The target was the bacterial cytotoxic translational repressor of a toxin-antitoxin stability system.

Target sequence: MLQIVFNEISAAEMSALPKDLQLDLLAEFQFLPEDLDKLDEEKFGILERDGKRLFRYRAKDYRIYFDRREEGITVHRVLHKNTLRDFLFRTKLPLTEDDQLGQQKGFWKLIEEGEQTRRR

Starting nanobody, numbered sequentially along the chain: QLQLVESGGGLVQAGGSMRLSCAASGSIIYALMGWHRQAPGKQRELVAAIFNGFPIYDDSVKGRFTISRDNTKNTVYLQMNSLKVEDTAVYYCARAYKGSSTDYYWGQGTQVTVSS

Predicted structure:
């Protein structure tokens, strides 16, 4: 039986959102175990660095970053797109937002802060 | 079929307390559960919701009401303290449809009447 877990940081980030958006996000995360095996990768973005894999769900101006665990999903961060702008470069290459963020050590440090906090 | 059965409503004096219970016929572990209320002549409105231990409250009840759940009993609770006459309503237990924050399975409701 799989669970969806917010850590201390991502729970605080959820609580800071407008109430209606909190409800929308919680409604999206009503996963059943079988739904986790069928996650539509076209609907969810994937970021990779050094063999680590991270999923991104886009909700309006927010990005929810989570990974799959043996027994569920852990939400590491709930971030406004403006928070992410500091990590994005102007480049001649046709890179997506996920590709640009995946290259940034600073972005992965933000994600790792969520990994280090106690689960809720 | 999913069933939601409310209990605990009744008459209470202003300033008093009351606890509502909602028993679900199935597991609520993966569900966004909530309490809504409808006063005479008004639209049904959110009171509180809870998912995975994460509660949300309408501003009008924050600090006075507490939503909680017991996953082993498949039961959601609403502890209502410092009740006011304007809290008088039919209270409905709700389970959100998967992927929806606006569509719910509803219980039959329980009347809460707060007298001055």
């Amino acid at each position: 039986m799989l669970q969806i877990v917010f850590n201390e940081i991502s729970a605080a980030e959820m609580s800071a959102l407008p109430k209606d958006l909190q409800l929308d996000l919680l409604a999206e995360f009503q996963f059943l175990p079988e739904d986790l095996d069928k996650l539509d990768e076209e609907k969810f973005g994937i970021l990779e660095r050094d063999g680590k894999r991270l999923f991104r769900y886009r909700a309006k101006d927010y990005r929810i970053y989570f990974d799959r665990r043996e027994e569920g999903i852990t939400v590491h961060r709930v971030l406004h797109k403006n928070t992410l702008r500091d990590f994005l470069f102007r480049t001649k290459l046709p890179l997506t937002e996920d590709d640009q963020l995946g290259q940034q050590k600073g972005f992965w440090k933000l994600i790792e802060e969520g990994e280090q906090t106690r689960r809720r | 079929q999913l069933q939601l059965v409310e209990s605990g409503g009744g008459l209470v004096q202003a300033g008093g307390s009351m606890r509502l219970s909602c028993a679900a016929s199935g597991s609520i572990i993966y569900a966004l559960m909530g309490w809504h209320r409808q006063a005479p002549g008004k639209q049904r409105e959110l009171v509180a919701a809870i998912f995975n231990g994460f509660p949300i409250y309408d501003d009008s009840v924050k600090g006075r009401f507490t939503i909680s759940r017991d996953n082993t009993k498949n039961t959601v609770y609403l502890q209502m303290n410092s009740l006011k006459v304007e809290d008088t309503a039919v209270y409905y237990c709700a389970r959100a449809y998967k992927g929806s924050s606006t569509d719910y399975y509803w219980g039959q409701g329980t009347q809460v009447t707060v007298s001055s």

All structures and effects on binding were computed from predictions of the interface, not measured.

The first variant changed the binder's phenylalanine 54, in CDR2, to methionine. The ring had rested against target Ala11, Met14, Ser15 and Leu26. With methionine there, affinity was predicted to hold about steady, and the starting design remained the current lead. Met54 touched target Phe6, Ala11 and Met14, suggesting that a long, flexible, nonpolar side chain could stand in for the ring on this largely hydrophobic patch.

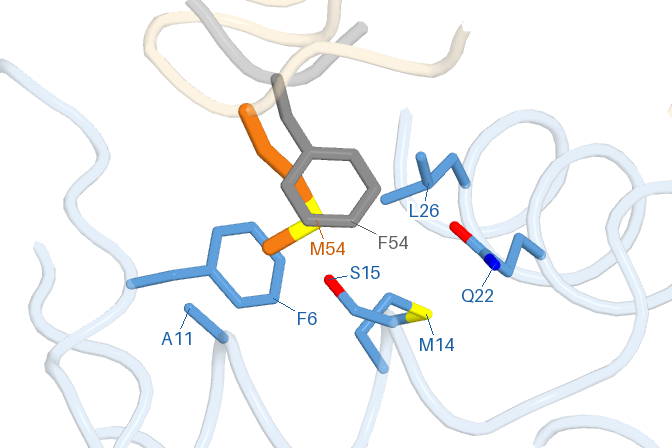
Phenylalanine 54 (gray) to methionine (orange), with target residues in blue, including Phe6, Ala11, Met14 and Leu26. Dashes in these pictures mark polar contacts in a single prediction; the text goes by what most predictions agree on, which may be fewer bonds.

In CDR1, tyrosine 30 was changed to tryptophan. The tyrosine had contacted target Met1, Leu2, Leu32 and Pro33 and hydrogen bonded to the Leu2 backbone. Relative to the current lead, the substitution was predicted to be neutral for binding. Trp30 lay against target Leu2, Ile4 and Phe31, where its broader ring may have made up for the missing hydrogen bond.

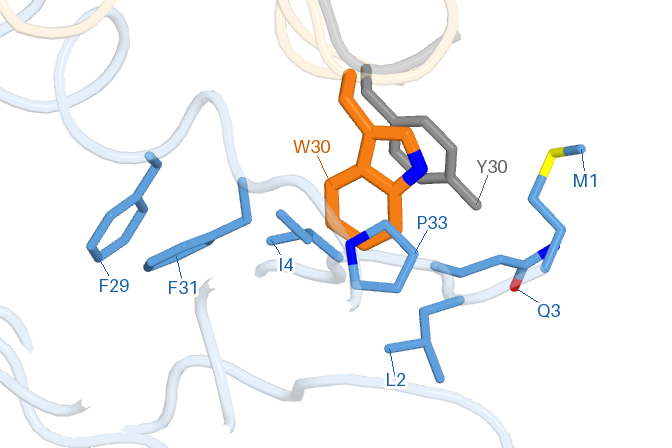
Tyrosine 30 to tryptophan, near target Met1, Leu2, Ile4, Phe31 and Pro33.

Tyrosine 57 to arginine altered a CDR2 residue that only grazed target Lys19. The modelled complex was about as tight as with the current lead. Arginine also just brushed Lys19, so this side chain probably contributed little. Elsewhere, binder Leu32 picked up target Leu23, while binder Tyr30 stopped packing against target Leu2.

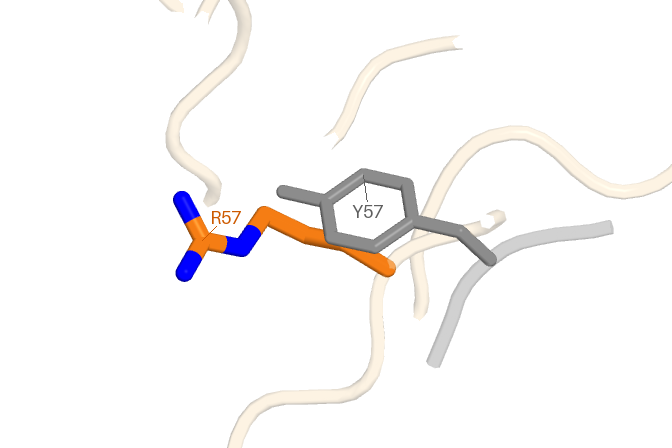
Tyrosine 57 to arginine, with no target residue near enough to be drawn.

Phenylalanine 51, in CDR2, was changed to isoleucine. Its ring had sat among target Ile4, Leu26, Phe29 and Gln30. The computed call for binding was a loss. Ile51 kept Leu26 and Gln30 but no longer reached Ile4 or Phe29. Being hydrophobic was apparently insufficient here without the length and flat face of the ring.

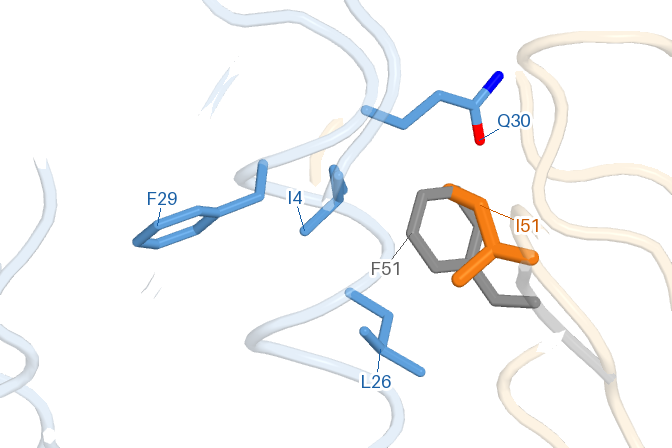
Phenylalanine 51 to isoleucine, among target Ile4, Leu26, Phe29 and Gln30.

In CDR3, serine 101 was changed to threonine. The serine had nestled against target Leu23 and Asp24 and hydrogen bonded to the aspartate. With this substitution, affinity was expected to fall. Threonine kept the same contacts, including the hydrogen bond, so they did not explain the loss. Its extra methyl group may have fitted awkwardly beside the target helix.

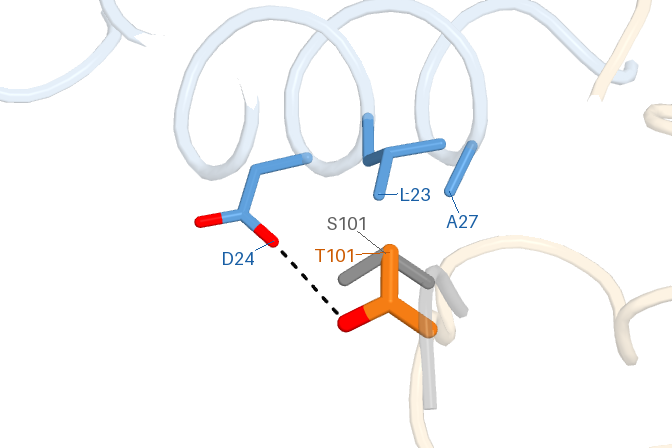
Serine 101 to threonine, beside target Leu23, Asp24 and Ala27.

Phenylalanine 54 to aspartate replaced the CDR2 ring that lay on target Ala11, Met14, Ser15 and Leu26. It was predicted to be highly detrimental to binding compared with the current lead. The variant could not be placed reliably on the target, leaving its contacts unknown. A short, charged side chain would probably fill the patch poorly and be costly to remove from water.

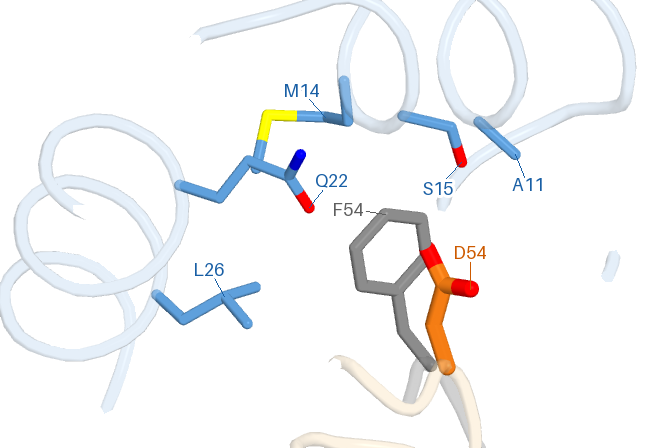
Phenylalanine 54 to aspartate, laid onto the earlier design's pose, with target Ala11, Met14, Ser15 and Leu26.

Tyrosine 97, whose backbone hydrogen bonded to target Gln30 from CDR3, was changed to asparagine. The predicted complex was much the same in strength as with the current lead. Asn97 retained the bond, which used main-chain atoms and so presumably depended little on the side chain.

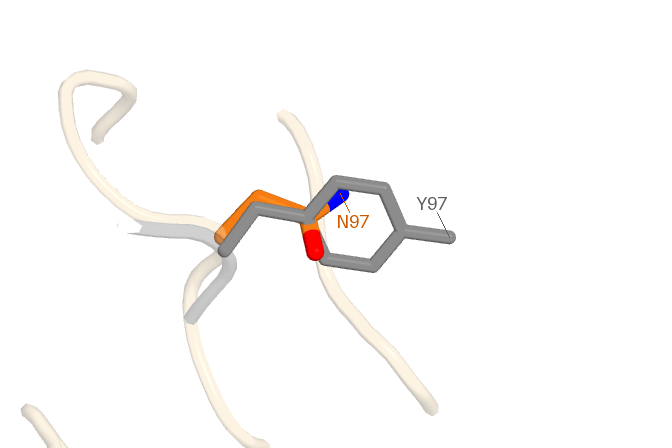
Tyrosine 97 to asparagine, with no target residue within drawing range.

Glycine 99 to leucine added a side chain where the CDR3 backbone had hydrogen bonded to the backbone of target Ala27. The binding prediction was a loss. Leu99 made no lasting contact with the target. Binder Tyr30 also lost target Pro33, and target Gln30 lost both its packing with binder Leu32 and its bond to binder Tyr97. Glycine's small size or backbone freedom may have let the loop settle close to the target.

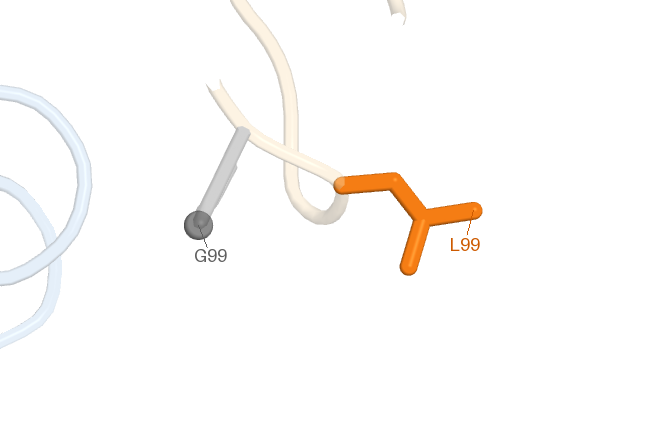
Glycine 99 to leucine, with the old binder laid onto the new pose and no target residue close enough to draw.

Lysine 98 in CDR3, which formed a salt bridge with target Asp35, was changed to asparagine. A binder carrying this substitution was predicted to have lower affinity. The shorter, neutral Asn98 lost the bridge and only skimmed target Ala27 and Phe31. Binder Tyr30 traded target Pro33 for Gln3, and target Gln30 again lost its packing with binder Leu32 and its bond to binder Tyr97. The charge pair therefore seemed to steady the surrounding interface.

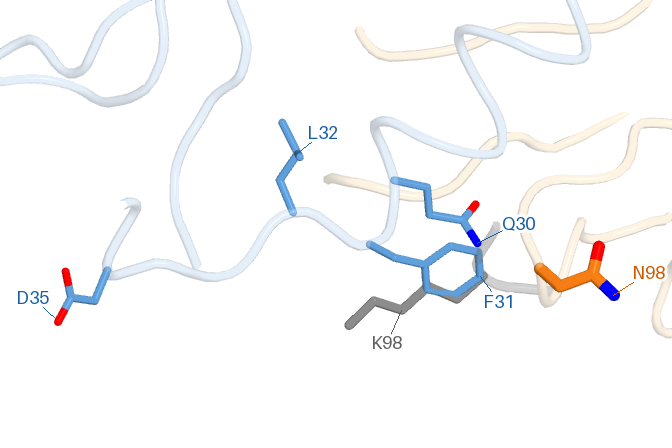
Lysine 98 to asparagine, near target Gln30, Phe31, Leu32 and Asp35.

Alanine 96 to asparagine enlarged a CDR3 residue in marginal contact with target Gln30. It was predicted to benefit binding, and this variant became the current lead. Asn96 was also only in marginal contact with Gln30, so the contacts left the gain unexplained. An effect on the shape of the loop was one possibility.

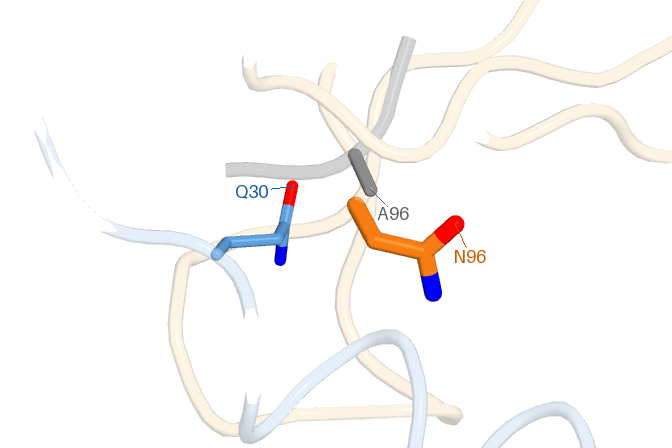
Alanine 96 to asparagine, beside target Gln30.

With Asn96 in place, glycine 53 in CDR2 was changed to asparagine. The glycine had had no consistent partner on the target. The modelled complex was tighter, and the variant, carrying both asparagines, took over as the current lead. Asn53 leaned on target Val5 and hydrogen bonded to the backbone of target Phe6, while the backbone of binder Tyr57 gained a bond to target Lys19. An amide can pair with exposed backbone groups on a strand, which probably suited it to this site.

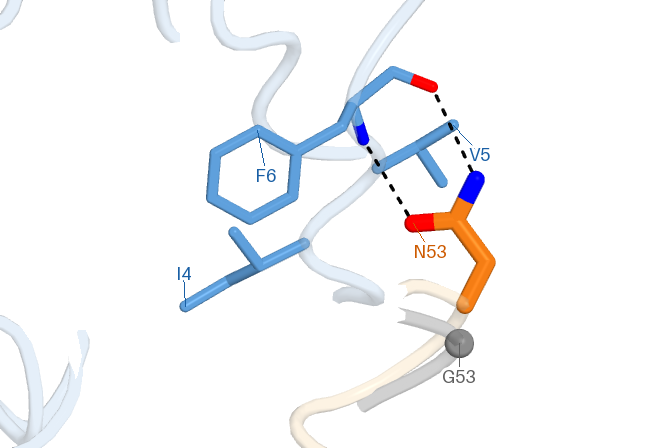
Glycine 53 to asparagine, alongside target Ile4, Val5 and Phe6.

Binder tyrosine 57, now hydrogen bonded through its backbone to target Lys19, was changed to glutamine. The computed call was essentially no change in binding, and the current lead kept its tyrosine. Gln57 made the same backbone bond. Together with the arginine variant, this suggested a position that tolerated quite different side chains.

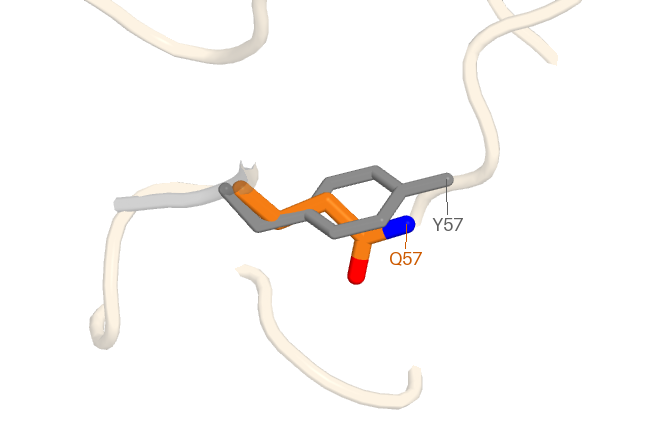
Tyrosine 57 to glutamine, with no target residue near enough to appear.

Phenylalanine 51 to isoleucine was tried in the current lead, where the ring contacted target Ile4, Phe6, Leu26, Phe29 and Gln30. With isoleucine there, affinity was predicted to drop. Ile51 held Ile4, Leu26 and Gln30 but missed both target phenylalanines. The hydrogen bonds from binder Tyr30 to target Leu2 and from binder Tyr57 to target Lys19 also disappeared. Target Phe29 was lost in both backgrounds, pointing to a need for aromatic reach.

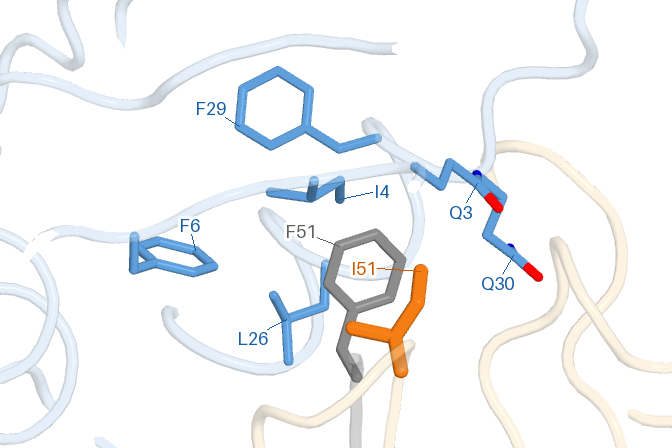
Phenylalanine 51 to isoleucine, among target Ile4, Phe6, Leu26, Phe29 and Gln30.

Binder phenylalanine 54 was changed to threonine. In the current lead, its ring touched target Phe6, Ala11, Met14, Ser15, Gln22 and Leu26. The substitution was expected to be strongly detrimental to binding. Thr54 scarcely reached Phe6 and Leu26, and binder Tyr30 and Tyr57 lost their hydrogen bonds to the target. Since threonine is uncharged, leaving the patch unfilled appeared to be very costly in itself.

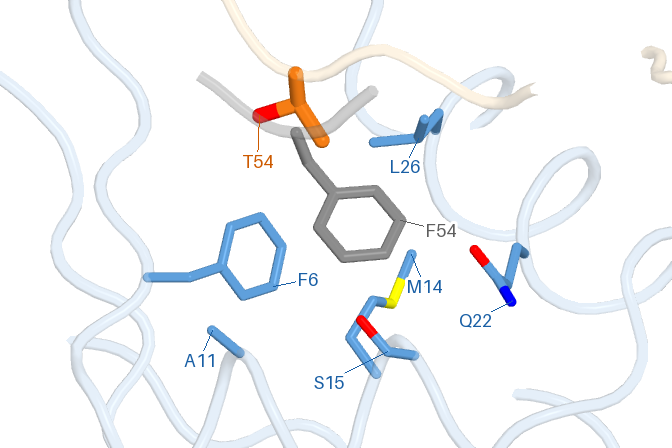
Phenylalanine 54 to threonine, facing target Phe6, Ala11, Met14 and Leu26.

Phenylalanine 54 to arginine put a long, positively charged side chain in place of the ring covering that same patch. The complex was predicted to be far looser than with the current lead, and no dependable binding arrangement emerged. Length alone was apparently inadequate: of the replacements tried here, only methionine, both sizeable and nonpolar, had matched phenylalanine.

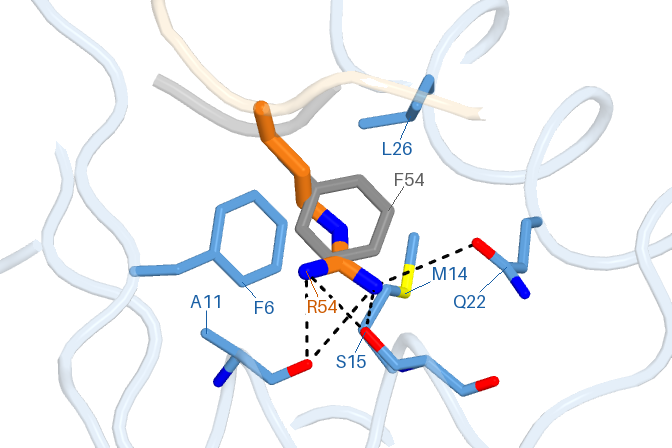
Phenylalanine 54 to arginine, with target Phe6, Ala11, Met14 and Leu26.

Binder asparagine 53, which lay against target Val5 and bonded to the Phe6 backbone, was changed to aspartate. The predicted effect on binding was a loss. Asp53 gave up those interactions and made only faint contact with target Arg119 and Arg120. The side chains are similar in shape, but a carboxylate cannot donate a hydrogen bond, so the amide's donor group was probably what the strand required.

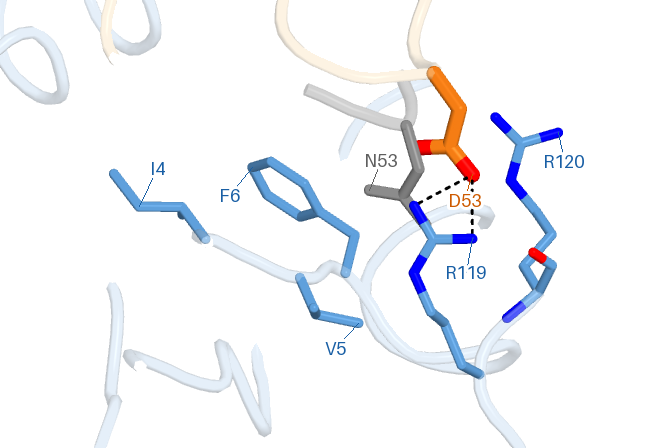
Asparagine 53 to aspartate, with target Val5, Phe6, Arg119 and Arg120.

Tyrosine 30 in CDR1 was changed to methionine. In the current lead, it bonded to the backbone of target Leu2 and rested on target Ile4, Leu32 and Pro33. With methionine, the binder's affinity was expected to decline. Met30 contacted target Ile4, Phe31 and Leu32, without Pro33 or the hydrogen bond. Tryptophan had lacked those too at no clear cost, albeit in the starting design, so the missing aromatic ring was the likelier cause.

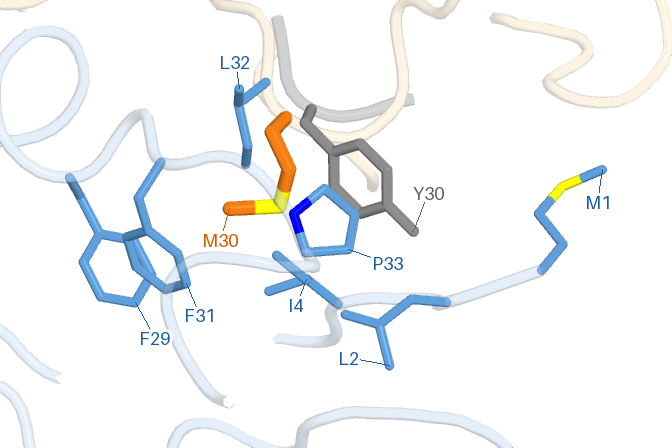
Tyrosine 30 to methionine, near target Leu2, Ile4, Phe31, Leu32 and Pro33.

Isoleucine 56 to serine altered a CDR2 residue lying along target Lys19, Gln22 and Leu23. Against the current lead, it was predicted to be detrimental to binding. Ser56 exchanged that packing for a hydrogen bond to Gln22, and binder Tyr30 gained contact with target Met1. The new bond apparently could not repay the lost nonpolar contact along the helix.

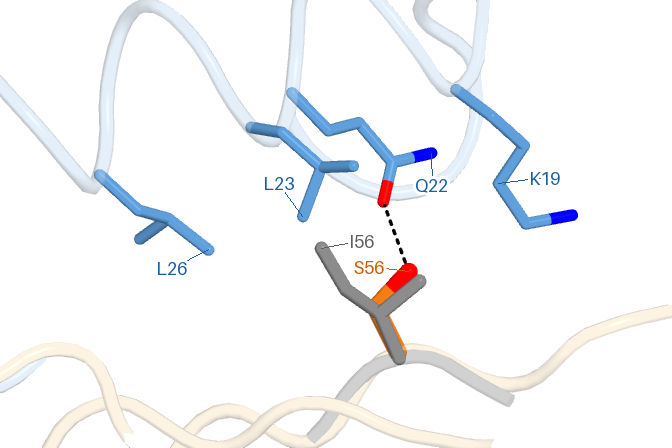
Isoleucine 56 to serine, beside target Lys19, Gln22, Leu23 and Leu26.

Asparagine 52 in CDR2, which rested against target Ile4, was changed to glycine. The modelled complex was tighter, making this variant the current lead. Gly52 itself hardly touched Ile4, but the backbone of neighbouring binder Asn53 now hydrogen bonded to the Ile4 backbone. Binder Ile29 gained contact with target Leu2 and binder Thr72 with target Met1, although binder Tyr30 lost its bond to Leu2. Removing the side chain may have let CDR2 align more closely with the target strand.

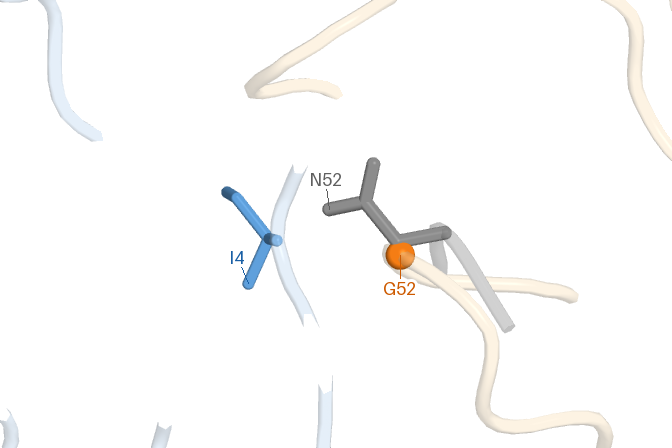
Asparagine 52 to glycine, next to target Ile4.

This last variant was the best overall. It combined alanine 96 to asparagine, glycine 53 to asparagine and asparagine 52 to glycine. Its interface was modelled with confidence, and it was predicted to bind far better than the starting design.

Final sequence: QLQLVESGGGLVQAGGSMRLSCAASGSIIYALMGWHRQAPGKQRELVAAIFGNFPIYDDSVKGRFTISRDNTKNTVYLQMNSLKVEDTAVYYCARNYKGSSTDYYWGQGTQVTVSS

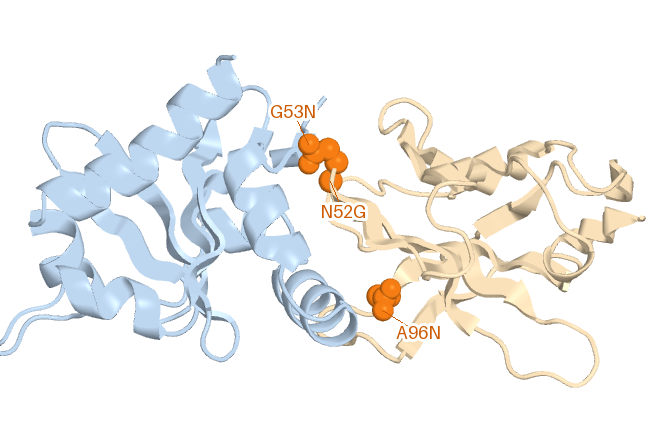
The whole final complex, with the target pale blue, the binder pale orange and the side chains that differ from the start as orange spheres.

Overall, the predictions favored a binder that covered the nonpolar surface formed by the target's first strand and nearby helices. That meant phenylalanine at binder position 51, a large nonpolar residue at 54, an aromatic ring at 30 and a hydrophobic side chain such as isoleucine at 56. Around this core, they favored binder Gly52 and Asn53 for pairing with the target strand, binder Lys98 opposite target Asp35, binder Gly99 against target Ala27 and binder Ser101 beside target Asp24. Asparagine was preferred to alanine at 96 for reasons that remained unclear. Binder positions 57 and 97, which bonded through their backbones, accepted the replacements tried.

The predictions weighed most heavily against a charged or small polar residue at binder position 54. They also disfavored giving up the rings at 30 and 51, shrinking 56 to serine, placing an acid at 53, removing the positive charge at 98 and adding bulk at 99 or 101.